# Mutating a minibinder against a DUF2812 domain-containing protein

The target is a DUF2812 domain-containing protein from Proteiniclasticum sp. QWL-01.

Target sequence: MMKKFKLYYDKDKEEAFLNDMSAKGYAMKRFFLGMYTFENCQPNEYTYRVDLISDKTVEQRNELYDLIRDSGGELVQTWGIWAIFRKKGNFELYTDPESQIK

Starting binder: QLNLSQFSSSTLVKMARAVKRLIANGLKEGVEMDLEKEEEEEDYTEEEAKEIILIYYRLRMNQQ

Backbone model:
């Protein structure tokens, strides 16, 4: 089990960090106050997406979670208005806002 | 209720130092700290460190 201490307040930078760790063979297990705990994985086994959900109602948040789950992804952890998702393989269809059906 | 008992006093100080650096860079750049790196200076008491860490906790909980 590997631990890294990183503080982020920018979802794109945190997302890049998590994807960089995945490229190195580390999958996020949990996050607490800047402490990330990782377990070993195959390099690039997971692709991560970090979203801020402050602009979403409870219903819209549930729709987002359902969309992620329906695509084979999972919610790794939330922290207030921060949500971290992952999926095995490529996540590009859901990390690009223009690819979302609205 | 935030539980910080899992962190040692020295870890809490390191975390607080990192939070201050994040704030100083305008929350724009990530801040990394090597938890195995020894830092002999104490910038903050344990109580001060906890208060600073709570700033980051609240920022993440409620980014507005």
């Amino acid at each position: 089990m590997m631990k890294k201490f990183k503080l982020y307040y920018d979802k794109d930078k945190e997302e890049a960090f998590l994807n960089d760790m995945s490229a190195k063979g580390y999958a996020m297990k949990r996050f607490f106050l800047g402490m990330y705990t990782f377990e070993n994985c195959q390099p690039n086994e997971y692709t991560y997406r970090v979203d801020l959900i402050s602009d979403k109602t409870v219903e819209q948040r549930n729709e987002l979670y359902d969309l992620i789950r329906d695509s084979g992804g999972e919610l790794v952890q939330t922290w207030g208005i921060w949500a971290i998702f992952r999926k095995k393989g490529n996540f590009e269809l859901y990390t690009d806002p223009e690819s979302q059906i609205k | 209720q935030l539980n910080l008992s899992q962190f040692s006093s020295s870890t809490l100080v390191k975390m607080a130092r990192a939070v201050k650096r994040l704030i100083a860079n305008g929350l724009k750049e990530g801040v990394e700290m090597d938890l195995e790196k020894e830092e002999e200076e104490e910038d903050y008491t344990e109580e001060e460190a906890k208060e600073i860490i709570l700033i980051y906790y609240r920022l993440r909980m409620n980014q507005q």

All structures and outcomes here are computational predictions of the interface, not measurements.

## Y57V+L59M

Per the model, Y57V+L59M probably leaves affinity about where it is. Both positions lie in the binder's second helix. Tyr57 packs against target Leu33 and Trp79, whereas the shorter valine reaches only Trp79. Met59 keeps leucine's contact with target Tyr9 and adds a backbone hydrogen bond to it. The loss and gain may cancel, and the starting binder remains the working design.

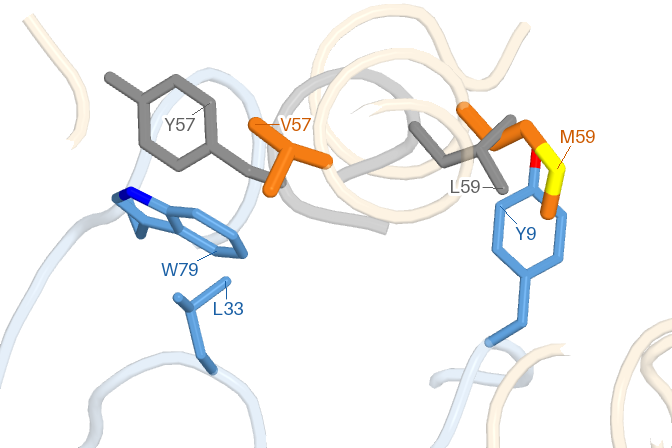
Y57V+L59M beside target Tyr9, Leu33 and Trp79, with old side chains in gray, new ones in orange and target residues in blue. In every panel, a dashed line is a polar contact in that particular model; some don't hold up in repeat predictions, and the text doesn't count them.

## V31L+I53F

The predicted interaction with the V31L+I53F mutant suffers badly. In the working design, Val31 sits in a strand and hydrogen-bonds, backbone to backbone, with target Leu7, while Ile53 in the second helix rests on target Leu33. The mutant cannot be placed reliably on the target. Both replacements are larger and lack β-branching, so crowding or weaker strand pairing is plausible.

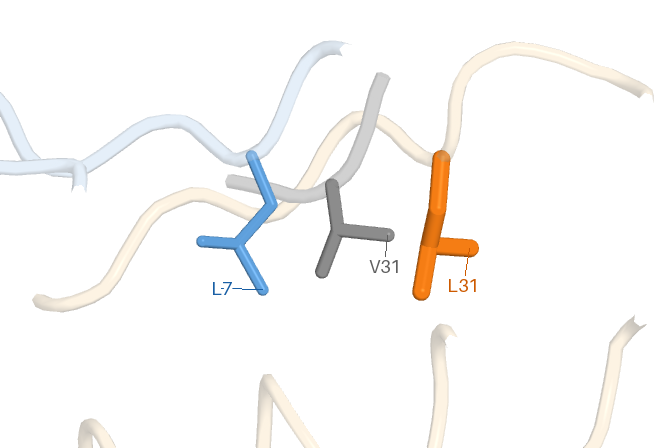
V31L beside target Leu7.

## L27G+G30P

Model output for L27G+G30P indicates essentially unaltered binding. In the loop before the binder's strand, removing the Leu27 side chain gives up most of the contact with target Tyr9. Pro30, however, packs on target Tyr8, which glycine only grazes, and binder Leu22 now meets target Leu7. This looks like an even trade, and neither mutation is kept.

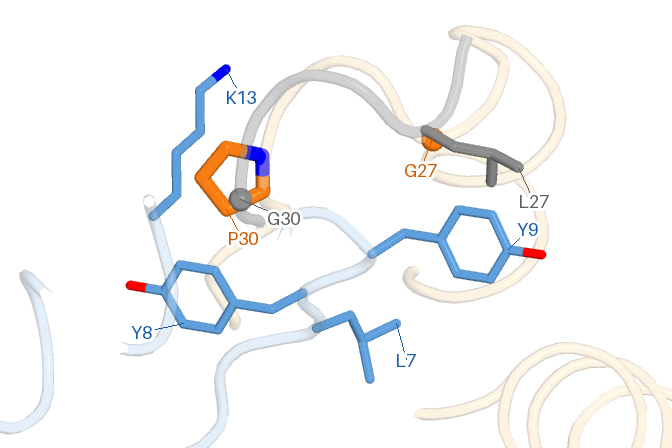
L27G+G30P with target Leu7, Tyr8, Tyr9 and Lys13.

## R60I+Q63I

The binder with R60I+Q63I is predicted to be comparable to the working design. Arg60, in the second helix, forms a salt bridge with target Glu14, hydrogen-bonds to Tyr8 and Trp82, and packs on Phe31, Trp79 and Trp82. Isoleucine instead lies against target Tyr9 and Trp79 and makes a backbone hydrogen bond with Ile81. In the binder's tail, Ile63 loses glutamine's contacts with target Tyr9 and Ile81. Arginine's network thus seems replaceable, though the working design stays as it is.

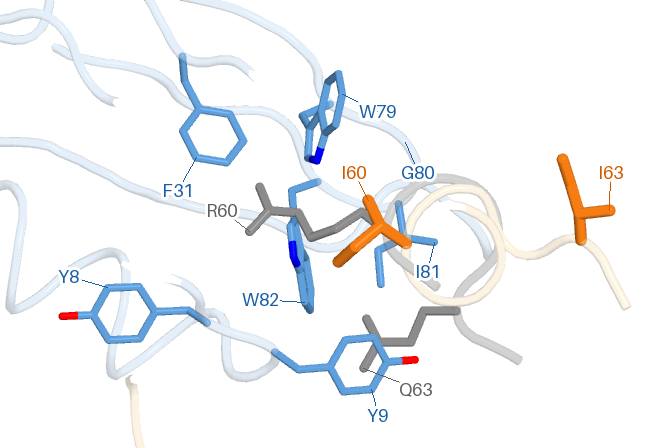
R60I+Q63I among target Tyr8, Tyr9, Phe31, Trp79, Ile81 and Trp82.

## Y56L+R60L+M61F

Computed binding by the Y56L+R60L+M61F mutant trails that of the working design, and its position on the target is uncertain. All three mutations alter the second helix, where Tyr56 packs on target Leu7 and Leu33 and hydrogen-bonds to the Tyr8 backbone, and Met61 covers target Trp79 and Gly80. Leucine side chains cannot supply the hydrogen bonds of Tyr56 or Arg60, but no single mutation can be blamed.

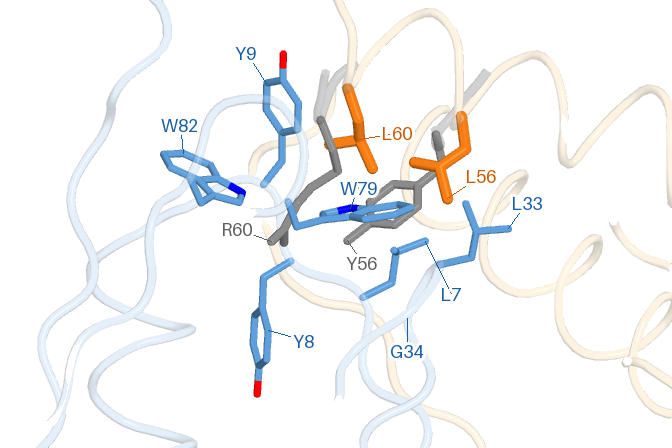
Y56L+R60L near target Leu7, Tyr8, Leu33, Trp79 and Trp82.

## L22F+Y56E

The predicted outcome of L22F+Y56E is a large loss of binding, with no dependable model of the complex. Leu22, in the binder's first helix, only brushes target Leu7 and Tyr9, so Tyr56 has more to lose. Glutamate would put a charge where an aromatic ring meets two target leucines. That is a likely cause, although this mutant alone cannot clear Phe22.

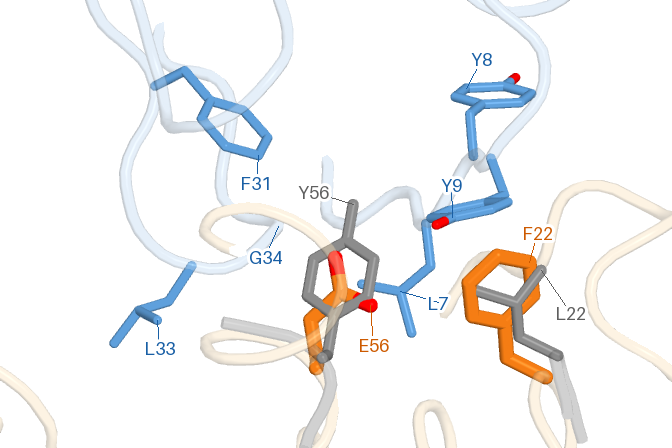
L22F+Y56E near target Leu7, Tyr8, Tyr9 and Leu33.

## L27I+R60H

According to the model, L27I+R60H probably lowers affinity sharply, and no trustworthy binding arrangement emerges. Isoleucine changes the branching of the loop residue that lies on target Tyr9, and histidine puts a rigid ring beside target Trp79 and Trp82. Both positions have tolerated other replacements, so a poor fit of the new shapes seems likelier than a strict need for the originals.

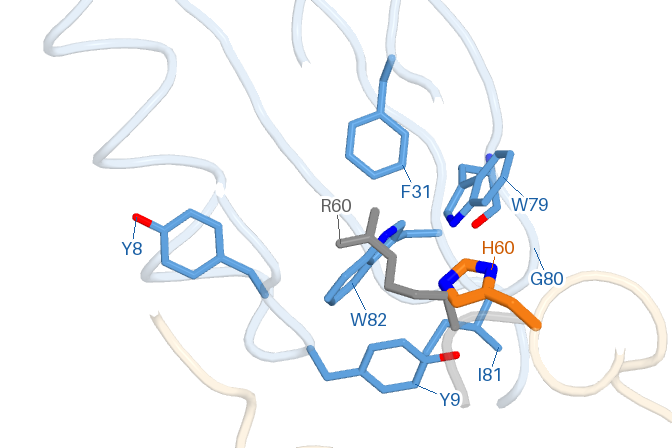
R60H among target Tyr8, Phe31, Trp79 and Trp82.

## M15Y+E29I+V31P

The modelled interaction with the M15Y+E29I+V31P mutant weakens. In the first helix, Tyr15 trades methionine's contact with target Phe5 for Leu7, keeps Leu33 and hydrogen-bonds to its backbone. Loop position 29 stays peripheral. Pro31 packs on target Leu7 but loses valine's backbone hydrogen bonding, as expected for a residue without an amide hydrogen. The bond from binder Lys28 to target Lys13 also disappears. Disrupted strand pairing is a reasonable suspect.

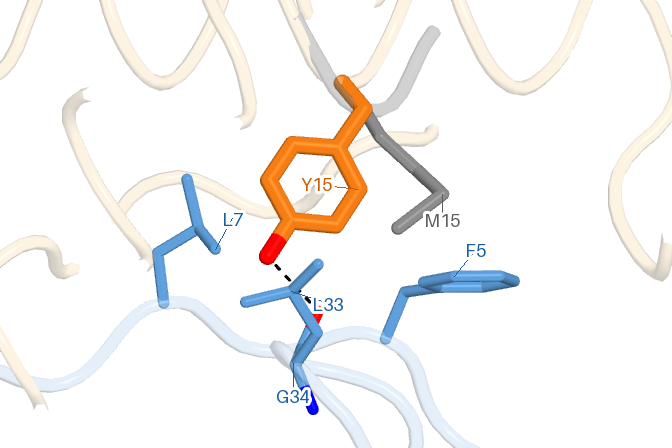
M15Y with target Phe5, Leu7, Leu33 and Gly34.

## L2I+M61I

For L2I+M61I, the model reports little change in binding. Near the binder's N-terminus, Ile2 touches target Phe32 and Leu33 more lightly than leucine does. Ile61 preserves methionine's packing on target Trp79 and Gly80, although binder Gln63 loses its contact with target Ile81. These conservative swaps appear tolerated, and the starting binder is still the working design.

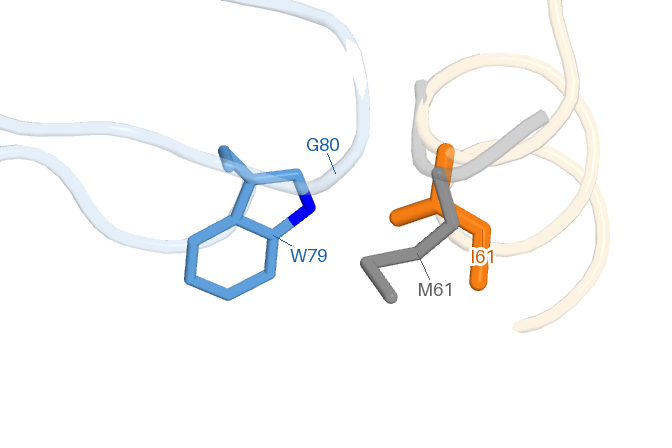
M61I against target Trp79 and Gly80.

## L2I+G30P

The binder with L2I+G30P is predicted to be a much stronger hit than the working design. Ile2 again only skims target Phe32 and Leu33, while Pro30 packs on target Tyr8 and Lys13. Binder Leu22 gains contact with target Leu7, and Gln63 hydrogen-bonds to Trp82, though Met15 loses target Leu33 and Arg60 loses Trp79.

Proline may stiffen the loop while offering a ring to Tyr8, this time with binder Leu27 still present. Yet each mutation has already appeared in a neutral pair, so neither earns the credit alone. Both enter the working design.

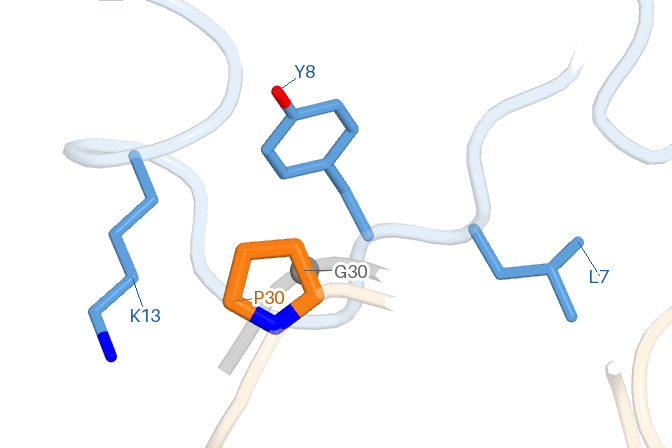
G30P with target Leu7, Tyr8 and Lys13.

## L22F+E41K+R60D

Predicted binding by the L22F+E41K+R60D mutant surpasses that of the working design. Phe22 extends leucine's contact with target Leu7 to Tyr8 and Tyr9, a good setting for an aromatic ring. Loop position 41 has no lasting target contact as either residue. Asp60 gives up the salt bridge to target Glu14 and the bond to Tyr8, but packs against and hydrogen-bonds with Trp79 and Trp82, and pairs with the Ile81 backbone. A carboxylate can accept hydrogen bonds from tryptophan rings, which may explain the fit.

The contributions cannot be separated, and all three mutations are carried forward. Phe22's presence here also points to Y56E as the earlier liability.

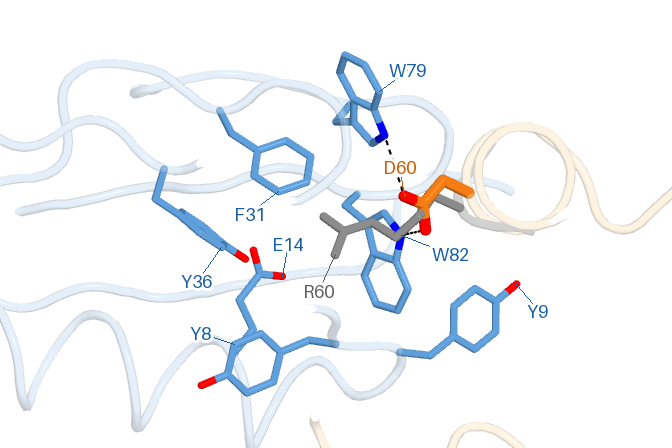
R60D among target Tyr8, Glu14, Phe31, Trp79 and Trp82.

## N3D+E29L

The computed result of N3D+E29L is a severe loss of binding, with no reliable placement of the binder. Both are loop positions: Asn3 lies at the edge of target Phe32, and Glu29 just reaches target Lys13. Leucine removes a negative charge near that lysine, but such faint contacts do not explain so large an effect.

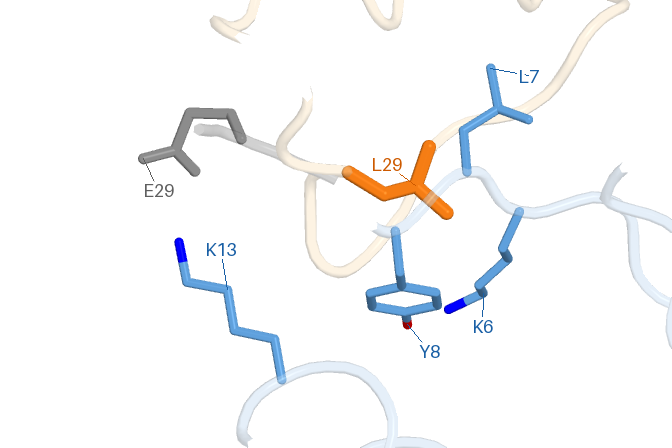
E29L, overlaid on the earlier design's pose, near target Lys6, Leu7, Tyr8 and Lys13.

## N3Q+L27K

Per the model, N3Q+L27K probably reduces affinity greatly, leaving the bound arrangement unresolved. Glutamine lengthens a side chain that hardly meets target Phe32, while lysine replaces the leucine lying on target Tyr9. Since glycine was tolerated at position 27, lost packing seems insufficient, and the added charge may be unwelcome.

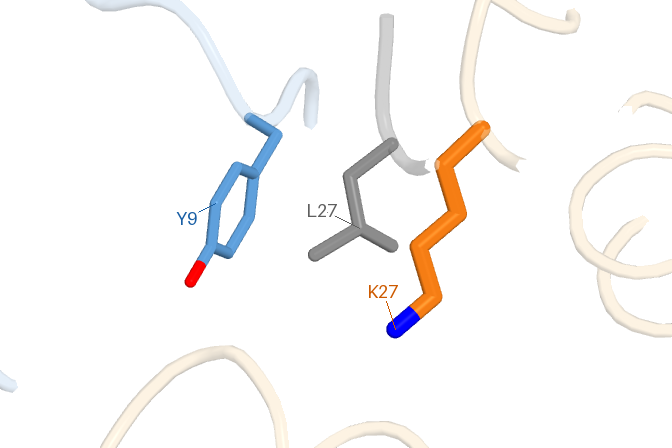
L27K beside target Tyr9.

## F22N+M61T

The predicted interaction with the F22N+M61T mutant deteriorates heavily, and no convincing complex forms in the model. Phe22 covers target Leu7, Tyr8 and Tyr9, and Met61 covers Trp79 and Gly80. Asparagine and threonine are smaller, more polar and less favorable in helices, so they may undermine both patches.

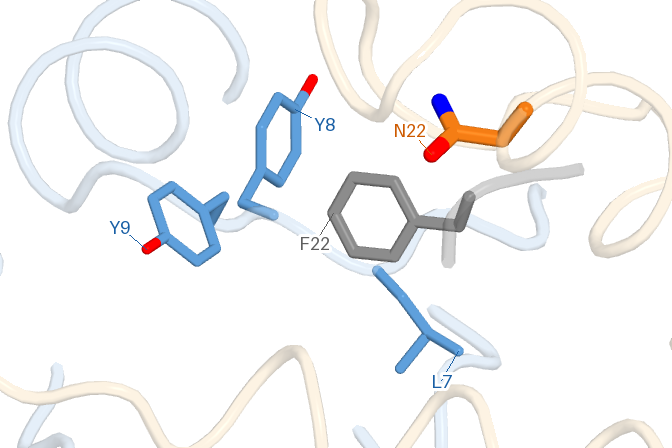
F22N with target Leu7, Tyr8 and Tyr9.

## L4I+L27K

Model output for L4I+L27K shows strongly impaired binding and an uncertain binder position. Leu4, in the N-terminal loop, has only marginal contact with target Leu33. Lysine again replaces the leucine on target Tyr9. Its recurrence in two large losses strengthens the case against it, although it is never tested alone.

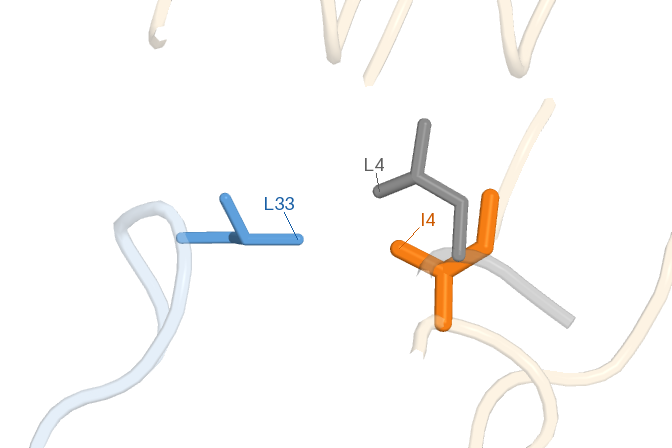
L4I beside target Leu33.

## V19T+E29N+Y57W

The binder with V19T+E29N+Y57W is predicted to be far weaker than the working design and cannot be positioned with confidence. Val19, in the first helix, and Glu29 only graze target Leu7 and Lys13, respectively. Tyr57 packs on target Leu33 and Trp79, where the smaller valine was tolerated. Tryptophan may be too bulky, but the other mutations could also contribute.

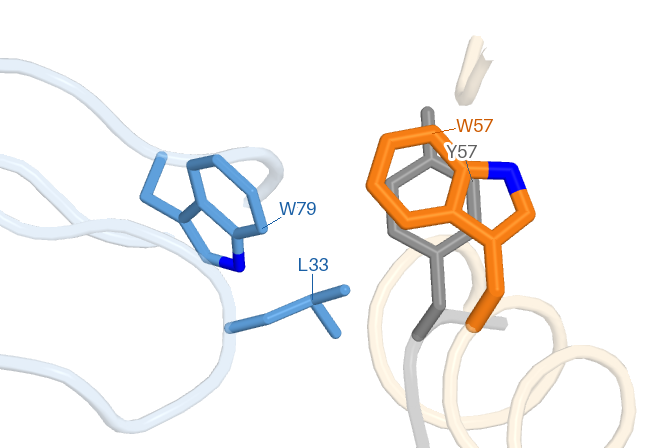
Y57W, overlaid on the earlier design's pose, with target Leu33 and Trp79.

## What the target wants from a binder

The best design overall carries L2I+L22F+G30P+E41K+R60D. It is predicted to bind far better than the starting binder, with a confidently modelled interface.

Final binder: QINLSQFSSSTLVKMARAVKRFIANGLKEPVEMDLEKEEEKEDYTEEEAKEIILIYYRLDMNQQ

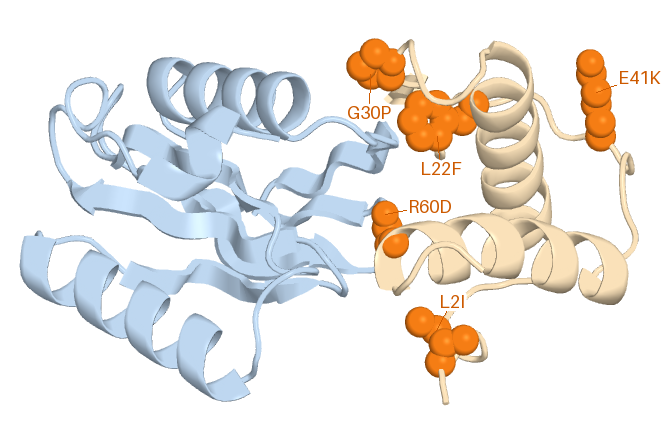
The final complex, with the target in pale blue, the binder in pale orange and side chains that differ from the start as orange spheres.

The predictions favor an intact binder strand, with Val31 and Met33 hydrogen-bonded to the backbone of target Leu7 and Phe5, and Glu32 paired with target Lys6. They favor nonpolar cover for target Leu7, Tyr8 and Tyr9, supplied by binder Phe22, Leu27 and Pro30. Binder Met15, Ala18 and Leu35 cover target Phe5, while Ile2, Gln6 and Phe7 meet target Phe32.

In the second helix, the favored pattern is Ile53, Tyr56 and Tyr57 around target Leu33, with Tyr56 also bonding to the Tyr8 backbone. Position 60 does well with aspartate beside target Trp79 and Trp82, and position 61 accepts methionine or isoleucine.

The predictions argue against replacing Tyr56, Val31 or Glu29, against lysine at 27 or histidine at 60, against extra bulk at 53 or 57, and against small polar residues at 22 or 61. Each warning is provisional, because every mutant combines mutations.